The target was a peptidase of the M15 family from Actinomycetes, or possibly one domain of it. The binding site was made largely of loops, with a short helical stretch and parts of several strands, and it mixed charged, polar and hydrophobic side chains. The binder was a nanobody of 113 residues. All structures and effects on binding described here came from computational models of the complex, not from experiment.

Target sequence: MAGDQFLNATLEVKRKFIRRKAGEMGLTVTSEYRNDPNSFHGKNRAIDVAGAPAAMARFFRAFEPLAREKKGVRELFYDPVGAWDNFQRIPPVGGHSDHVHIAFDPPPTSS

Starting nanobody: QVQLQESGGGLVQPGGSLRLSCAASGTPLSIDFLGWYRQAPGKERELVASIYRGVRTYYAESVEGRFTISRDNVKNTLYLQMNSLKPEDTAMYYCRDGGRGSWGQGTQVTVSS

Predicted structure:
Amino acid sequence: MAGDQFLNATLEVKRKFIRRKAGEMGLTVTSEYRNDPNSFHGKNRAIDVAGAPAAMARFFRAFEPLAREKKGVRELFYDPVGAWDNFQRIPPVGGHSDHVHIAFDPPPTSS
Amino acid sequence: QVQLQESGGGLVQPGGSLRLSCAASGTPLSIDFLGWYRQAPGKERELVASIYRGVRTYYAESVEGRFTISRDNVKNTLYLQMNSLKPEDTAMYYCRDGGRGSWGQGTQVTVSS
């Protein structure tokens, strides 16, 4: 899915795409929704995936352009590889060595 | 405008203690991710301690057992209690709130014998 297609996709389409990419890389979705309403998981805007380290690294790198280029990925965390927060690369955030966290935005309001 | 303000740094002897504060203005501190980072001159900024999901704490190995991260939702402030300080802890300390997506200005901690 091209960057603008992801950016403009609904949250449901984004979740389906992220789950499909995780499955293609042999990763398991370990978390999507949590009852913590002030978090991205509580807003159903985040997914955690886990599996082999090489697959987690590939997943992180596959989504990295969408975080860097402001194309709908708000957070992307995997301690061994890096962290993106609000479209900025930051040092690793800790506690993310055994999974990759991805958070995503709804489509822009002027759809 | 500055939405995060670090304070509490200073000059301290080895073995001493300091408590850093990161006061947030406007919106509440994020539940998703809050962290303290540090940067010594000529080095990359590194994680010191974090709170993820409001409850999960993480500490760098170099500070575990000596530093404690905490938050006060009433005061909308993140804290770093630093005990048993060592010269190696000398750095500019920054807070980050994932919801705000920016760094504070930093507060200097200098540990010198």

Residues are numbered sequentially along each chain, not by an antibody scheme. At the start, the nanobody's CDR1 lay against target residues Asn38 to Phe40, CDR2 reached Arg34, His41, His101 and the loop from Val93 to His96, and CDR3 met Asp85 and Asn86. Framework residues covered target Ile90 to Val93. Each mutant was built from the best sequence so far, called the working design, and compared with it.

The first mutant combined Tyr52His in CDR2 with Gly98Asn in CDR3, and was predicted to impair binding severely. Tyr52 had rested against target His96 and hydrogen-bonded to His101, while the backbone of Gly98 had bonded to target Asn86. Histidine has a shorter reach than tyrosine, and asparagine needs room that glycine does not. Either could have mattered, but the mutant could not be placed reliably on the target, and it was dropped.

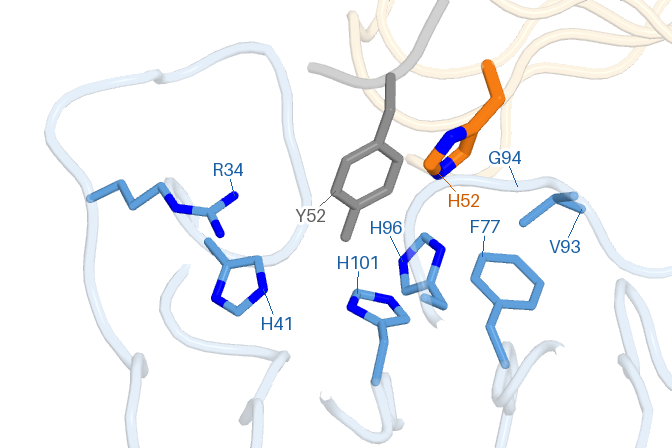
Tyr52His near target His96 and His101, with the old side chain in gray, the new one in orange and target residues in blue. The close-ups each come from a single predicted structure, whose polar contacts are dashed; the discussion ignores those that don't recur across predictions.

Arg53Leu in CDR2 with Gly101Pro in CDR3 was predicted to be harmless, though no improvement. Leucine removed a positive charge from beside target Arg34 and still touched that residue, but gave up arginine's hydrogen bond to His41. The backbone of Pro101 bonded to target Gln88, while the nanobody's Arg96 lost contact with Ile90. Gains and losses may have cancelled, and the working design stayed as it was.

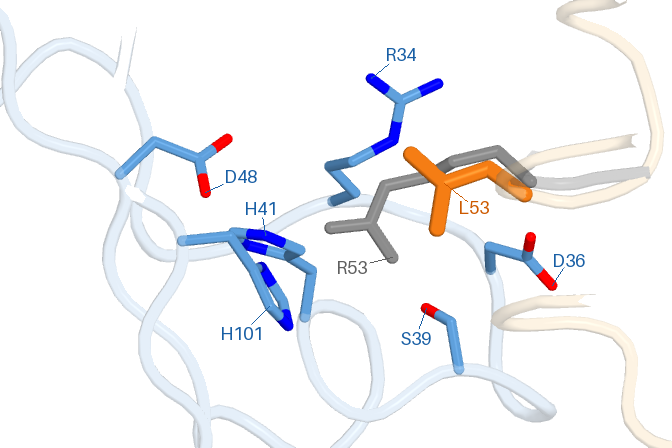
Arg53Leu beside target Arg34 and His41.

Asp32His, Ser50Ile and Gly98Glu together made the nanobody far less likely to bind, by the model. Asp32 in CDR1 had fitted against target Ser39 and Phe40, bonding to the latter's backbone, and Ser50 in CDR2 had bonded to the backbone of target Val93. All three replacements were larger, which suggested crowding, although no dependable complex emerged to show it.

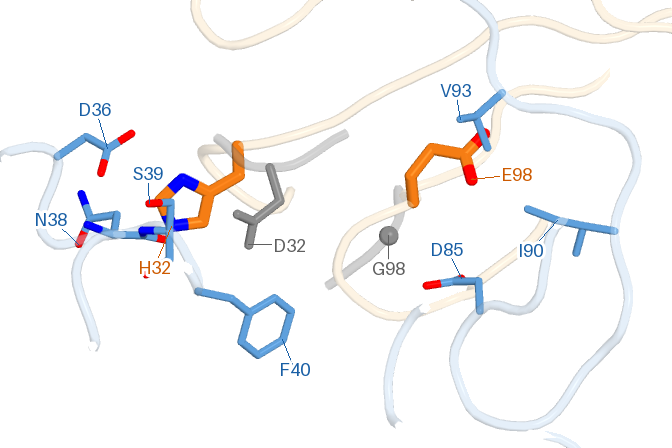
Asp32His and Gly98Glu, overlaid on the earlier pose, with target Ser39, Phe40 and Asp85.

The combination of Ile31Leu, Tyr52Phe and Gly98Leu was predicted to be very harmful. Leucine reshaped the CDR1 side chain that touched target Asn38, phenylalanine lacked the hydroxyl that had reached target His101, and position 98 again acquired a side chain. With the binding orientation left uncertain, the loss could not be traced to any one mutation.

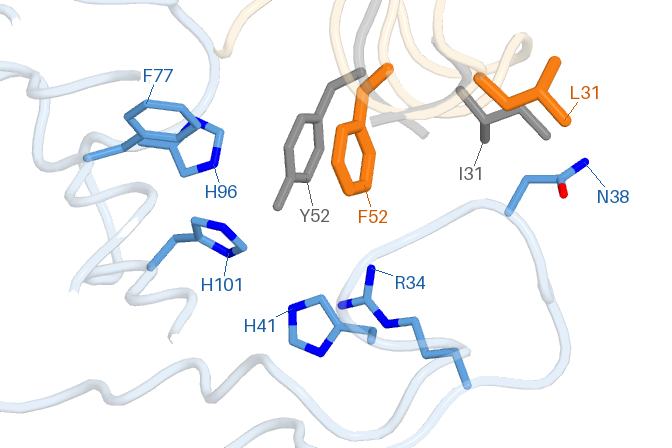
Tyr52Phe and Ile31Leu, overlaid on the earlier pose, with target Asn38, His96 and His101.

A large predicted loss also followed Asp32Phe with Ser50Arg. Both replaced short groups that bonded to the target's backbone with bulky ones. Such bonds depend on close approach, so the extra volume may have held the surfaces apart; the model found no convincing arrangement.

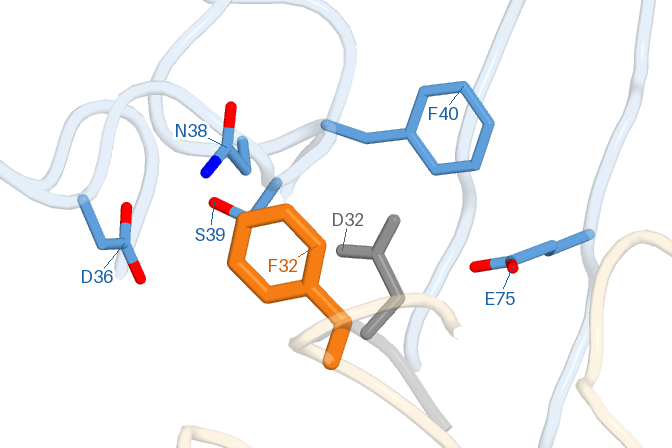
Asp32Phe, overlaid on the earlier pose, near target Ser39, Phe40 and Glu75.

Asp32Glu paired with Gly99Leu was predicted to impair binding greatly. Glutamate kept the negative charge but carried it one carbon farther out, while leucine added bulk where CDR3 had only grazed target Asn86. The mutant had no reliable placement, so the two effects could not be separated.

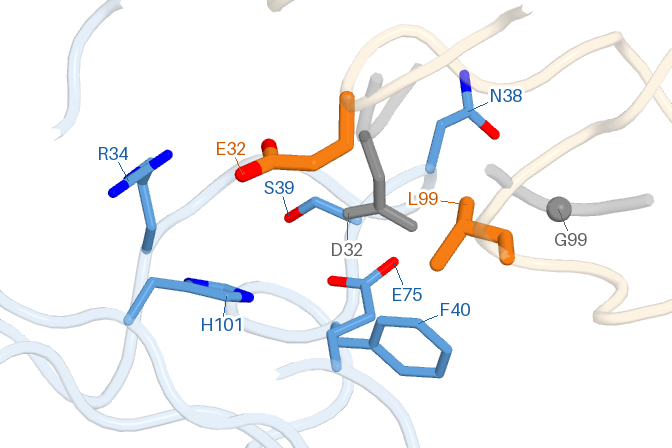
Asp32Glu and Gly99Leu, with target Ser39, Phe40 and Glu75.

With Asp32Lys and Ser50Met, the nanobody was again much less likely to bind, by the model. Asp32 sat near the like-charged target Glu75, so lysine might have seemed a good partner. Lysine, however, cannot accept a hydrogen bond as aspartate does, and methionine lacked the hydroxyl that had met target Val93. No credible complex was obtained.

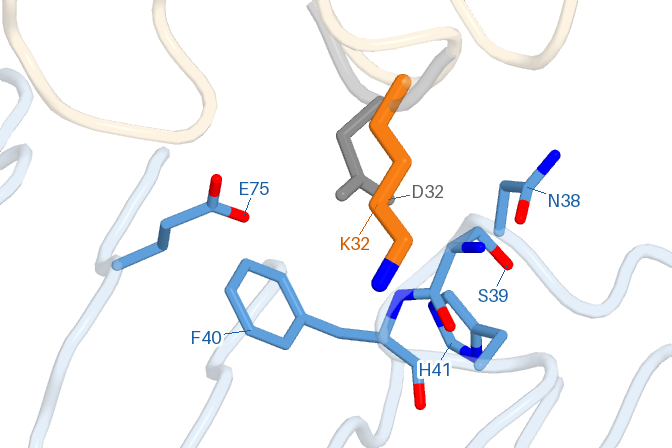
Asp32Lys, overlaid on the earlier pose, near target Phe40 and Glu75.

The single mutation Arg53Ser was predicted to be helpful. Arginine had bonded to target His41, but at the price of lying close to the positive Arg34. Serine gave up His41 and hydrogen-bonded to Arg34 instead, and the nanobody's Ile31 gained contact with target Asp36. Leucine had also removed the charge, without benefit in its double mutant, so serine's small size or polarity probably mattered as well. This mutant became the working design.

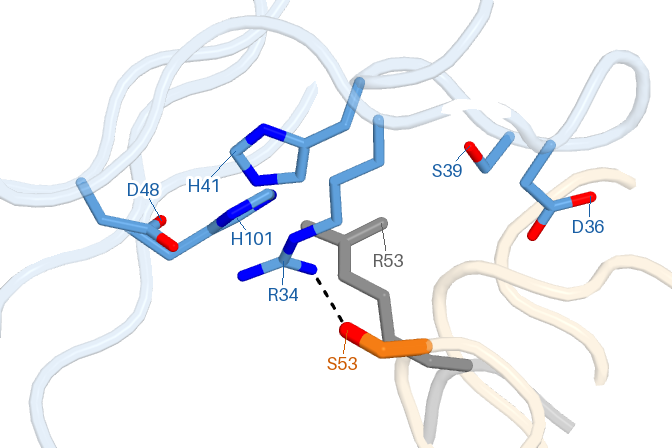
Arg53Ser beside target Arg34 and His41.

Pro28Ser, Tyr58Ala and Gly101Asn, one in each CDR, were together predicted to be very harmful. Alanine removed the ring that had lain over target Gly94 and Gly95. Pro28 and Gly101 had hardly met the target, but proline and glycine can both govern the shape of a loop. The model could not settle on a complex, and the cause remained unclear.

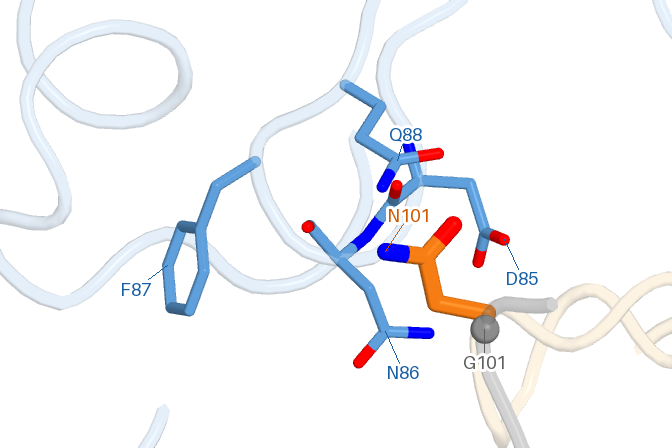
Gly101Asn, overlaid on the earlier pose, near target Asp85, Asn86 and Gln88.

Ile31Thr, Tyr58Ser and Arg100Tyr were jointly predicted to improve binding greatly. Isoleucine had merely leaned against the polar target residues Asp36, Asn38 and Ser39. Threonine, similarly branched but bearing a hydroxyl, hydrogen-bonded to Asp36 and to the backbone of Asn38 and Ser39. In CDR3, Arg100 had only brushed target Asn86, whereas tyrosine nestled against target Phe40 and Arg74, bonded to target Arg45, and used its backbone to bond to Asn86. A neutral ring plausibly suited these arginines better than another positive charge did.

The neighboring nanobody glycines also made new backbone bonds, Gly99 to target Glu75 and Asp85, and Gly101 to Asn86. Ser58 kept contact with target Gly94, showing that a ring was not essential at that position. No mutation could be credited alone, and all three were carried forward.

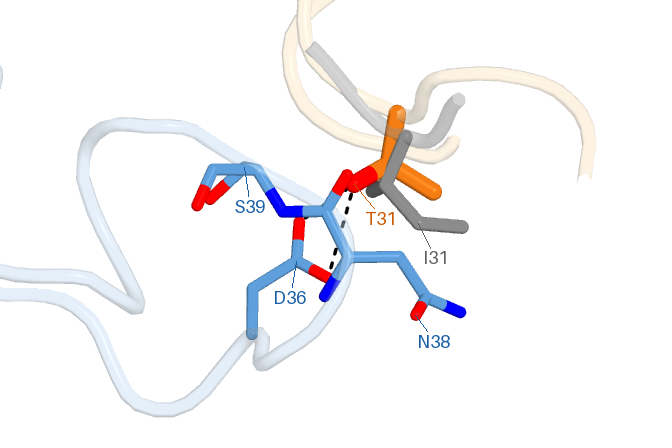
Ile31Thr with target Asp36, Asn38 and Ser39.

Phe33Tyr in CDR1 with Gly99Asp was predicted to impair binding sharply. Phe33 had occupied a hydrophobic spot between target Phe77 and Val93, where a hydroxyl could be costly to bury. Aspartate put a negative charge where the glycine backbone had bonded to the acidic target residues Glu75 and Asp85. Both explanations were inferences, since the mutant's position was poorly defined.

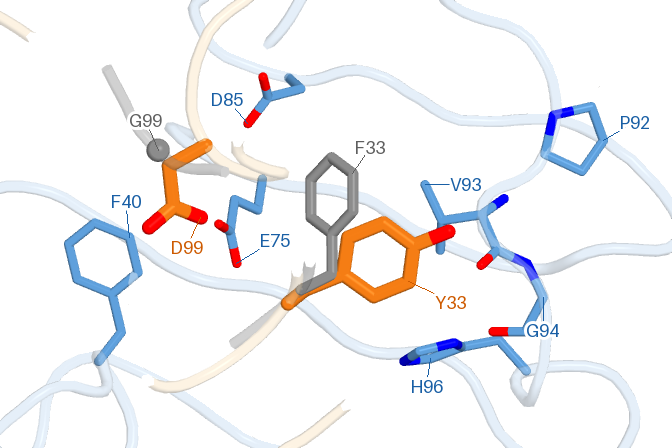
Gly99Asp and Phe33Tyr, overlaid on the earlier pose, with target Glu75, Asp85 and Val93.

Ser30Gln and Ser58Trp made the nanobody more likely to bind, by the model. Ser30 had scarcely reached target Asn38, but the longer glutamine lay against Phe40 and hydrogen-bonded to Glu75. Tryptophan offered a broad, flat face to target Gly94, whose lack of a side chain leaves the backbone accessible. Elsewhere, the nanobody's Asp32 gained a bond to target Ser39 and contact with His101, and its Gly99 bonded to target Arg74. The pair entered the working design with their separate contributions unknown.

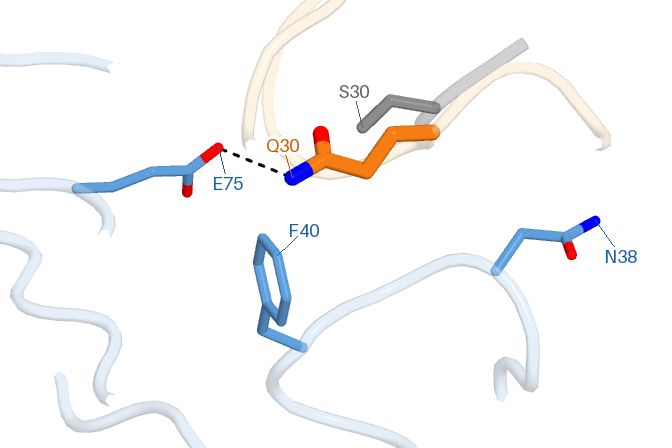
Ser30Gln with target Asn38, Phe40 and Glu75.

On its own, Arg96His was predicted to be very harmful. This CDR3 arginine had formed a salt bridge with target Asp85, bonded to its backbone and to Gln88, and rested against Ile90. Histidine is shorter and mostly uncharged, and probably could not span these partners. The model no longer gave a trustworthy complex.

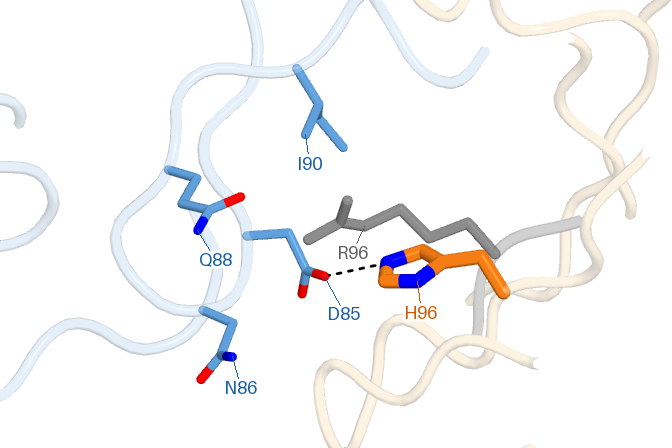
Arg96His with target Asp85, Gln88 and Ile90.

Asp32Glu with the reversion Tyr100Arg was predicted to impair binding substantially. Glutamate kept the bond to the backbone of target Phe40 but lost the one to Ser39, and remained near Glu75. Arginine gave up tyrosine's contacts with target Phe40, Arg74 and Arg45, and only skimmed Asn86. The nanobody's Phe33 also parted from target Phe77, suggesting that the disturbance had spread.

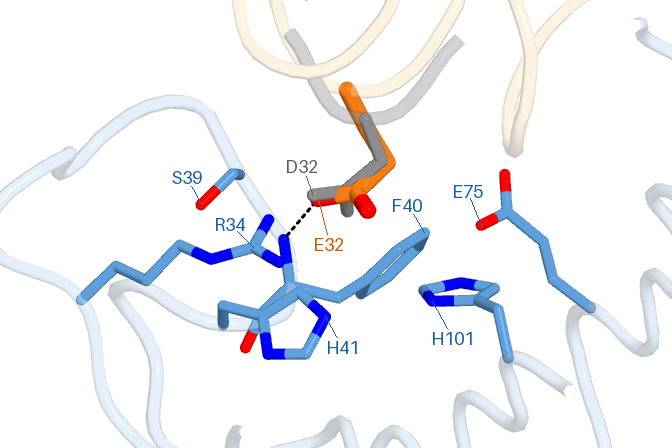
Asp32Glu with target Ser39, Phe40, Glu75 and His101.

A mutant carrying Gln30Ser, Asp32Tyr and Tyr100Arg was far less likely to bind, by the model. All three original side chains had touched target Phe40, so this patch was altered from several sides at once. That may explain why no reliable orientation was found.

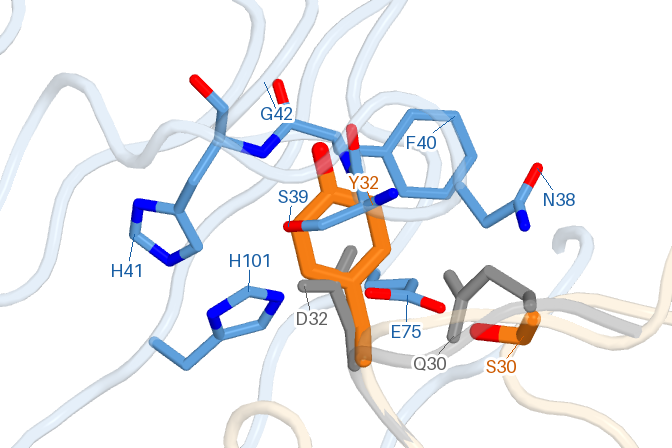
Asp32Tyr and Gln30Ser, overlaid on the earlier pose, near target Ser39, Phe40 and Glu75.

Ser50Phe alone was predicted to be severely harmful. It replaced the hydroxyl that bonded to the backbone of target Val93 with a large ring, and the complex became uncertain. Together with the earlier mutants carrying isoleucine, arginine or methionine here, this suggested that position 50 needed a small, polar residue.

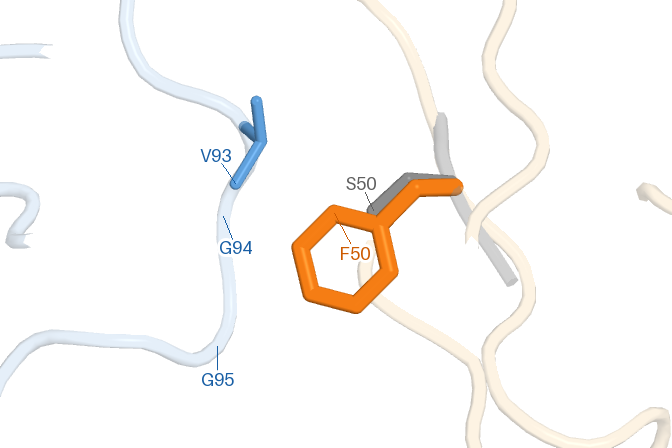
Ser50Phe, overlaid on the earlier pose, beside target Val93, Gly94 and Gly95.

Gly98Ser was predicted to impair binding, though less drastically. Glycine had made only slight contact with target Glu75 and Asp85, and serine added a hydrogen bond to Glu75. However, the nanobody's Gln30 switched from Glu75 to target Lys43, and Thr31 lost its close contact with target Asp36 and its bond to the Ser39 backbone. The new bond apparently came at the expense of the CDR1 network, and glycine was retained.

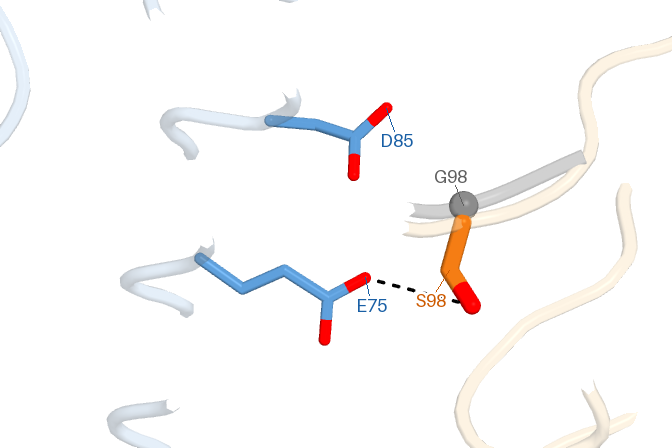
Gly98Ser with target Glu75 and Asp85.

Leu29Phe, Gly99Phe and Tyr100Thr brought a large predicted loss of binding. Leu29 had been peripheral, near target Asn38. Phenylalanine at 99 probably crowded a backbone that had bonded to target Arg74, Glu75 and Asp85, and threonine lacked tyrosine's ring and reach. Without a dependable structure, their shares of the loss were unknown.

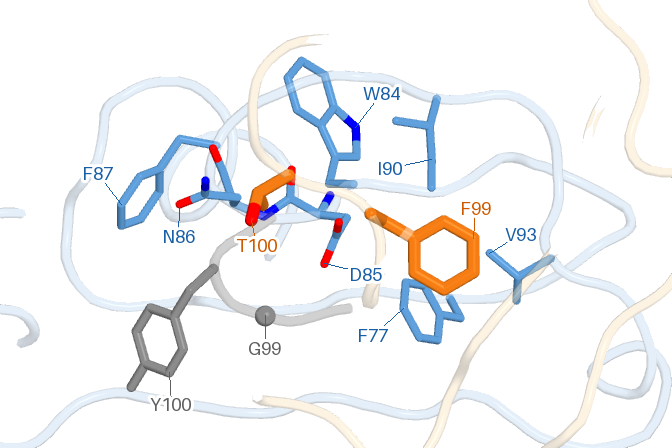
Gly99Phe and Tyr100Thr, overlaid on the earlier pose, with target Phe77, Asp85 and Asn86.

Asp32Glu, Tyr52Phe and Tyr100Asn were predicted to be very harmful in combination. Phe52 stayed against target His96, but Glu32 again missed the bond to Ser39, and Asn100 retained only a glancing contact with Asn86. The nanobody's Gln30 also lost target Phe40 and Glu75. The weakened hold around Phe40 seemed the likeliest cause.

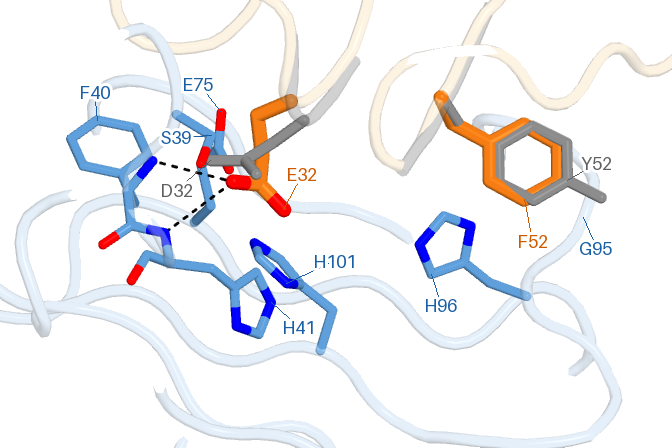
Asp32Glu and Tyr52Phe, with target Ser39, Phe40 and His96.

The best design overall thus carried Ser30Gln, Ile31Thr, Arg53Ser, Tyr58Trp and Arg100Tyr. Its interface was modelled with confidence, and it was predicted to bind far better than the starting nanobody.

Final nanobody: QVQLQESGGGLVQPGGSLRLSCAASGTPLQTDFLGWYRQAPGKERELVASIYSGVRTWYAESVEGRFTISRDNVKNTLYLQMNSLKPEDTAMYYCRDGGYGSWGQGTQVTVSS

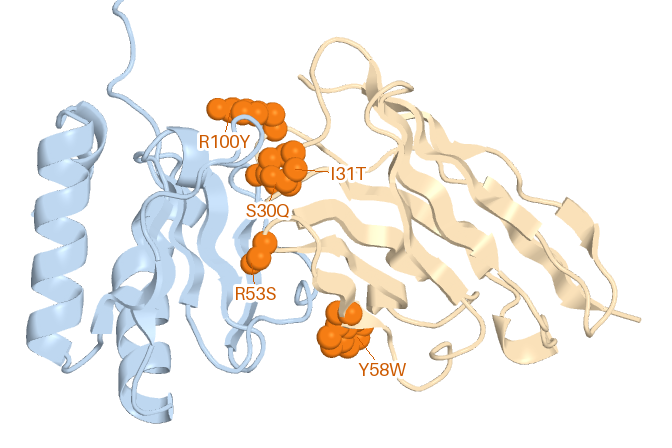
The whole final complex, with the target in pale blue, the nanobody in pale orange and the side chains that differ from the start as orange spheres.

For this target, the predictions favored a polar CDR1 against target Asp36 to Phe40: a long amide at 30 to reach Glu75, a small hydroxyl-bearing residue at 31, and aspartate at 32. Every mutant lacking that aspartate fared much worse, although it was never changed alone. In CDR3, they favored arginine at 96 for target Asp85, glycines at 98 and 99 to let the backbone approach closely, and tyrosine at 100 against target Phe40, Arg74 and Arg45.

Along the target's loop from Ile90 to His96, the favored design supplied hydrophobic contact through Phe33, Tyr37, Leu47, Tyr52, Trp58 and Trp103, with a small serine at 50 bonding to the backbone. The predictions argued against arginine at 53 facing target Arg34, against bulk at 32, 50, 98 or 99, and against adding a hydrogen bond that displaced existing ones.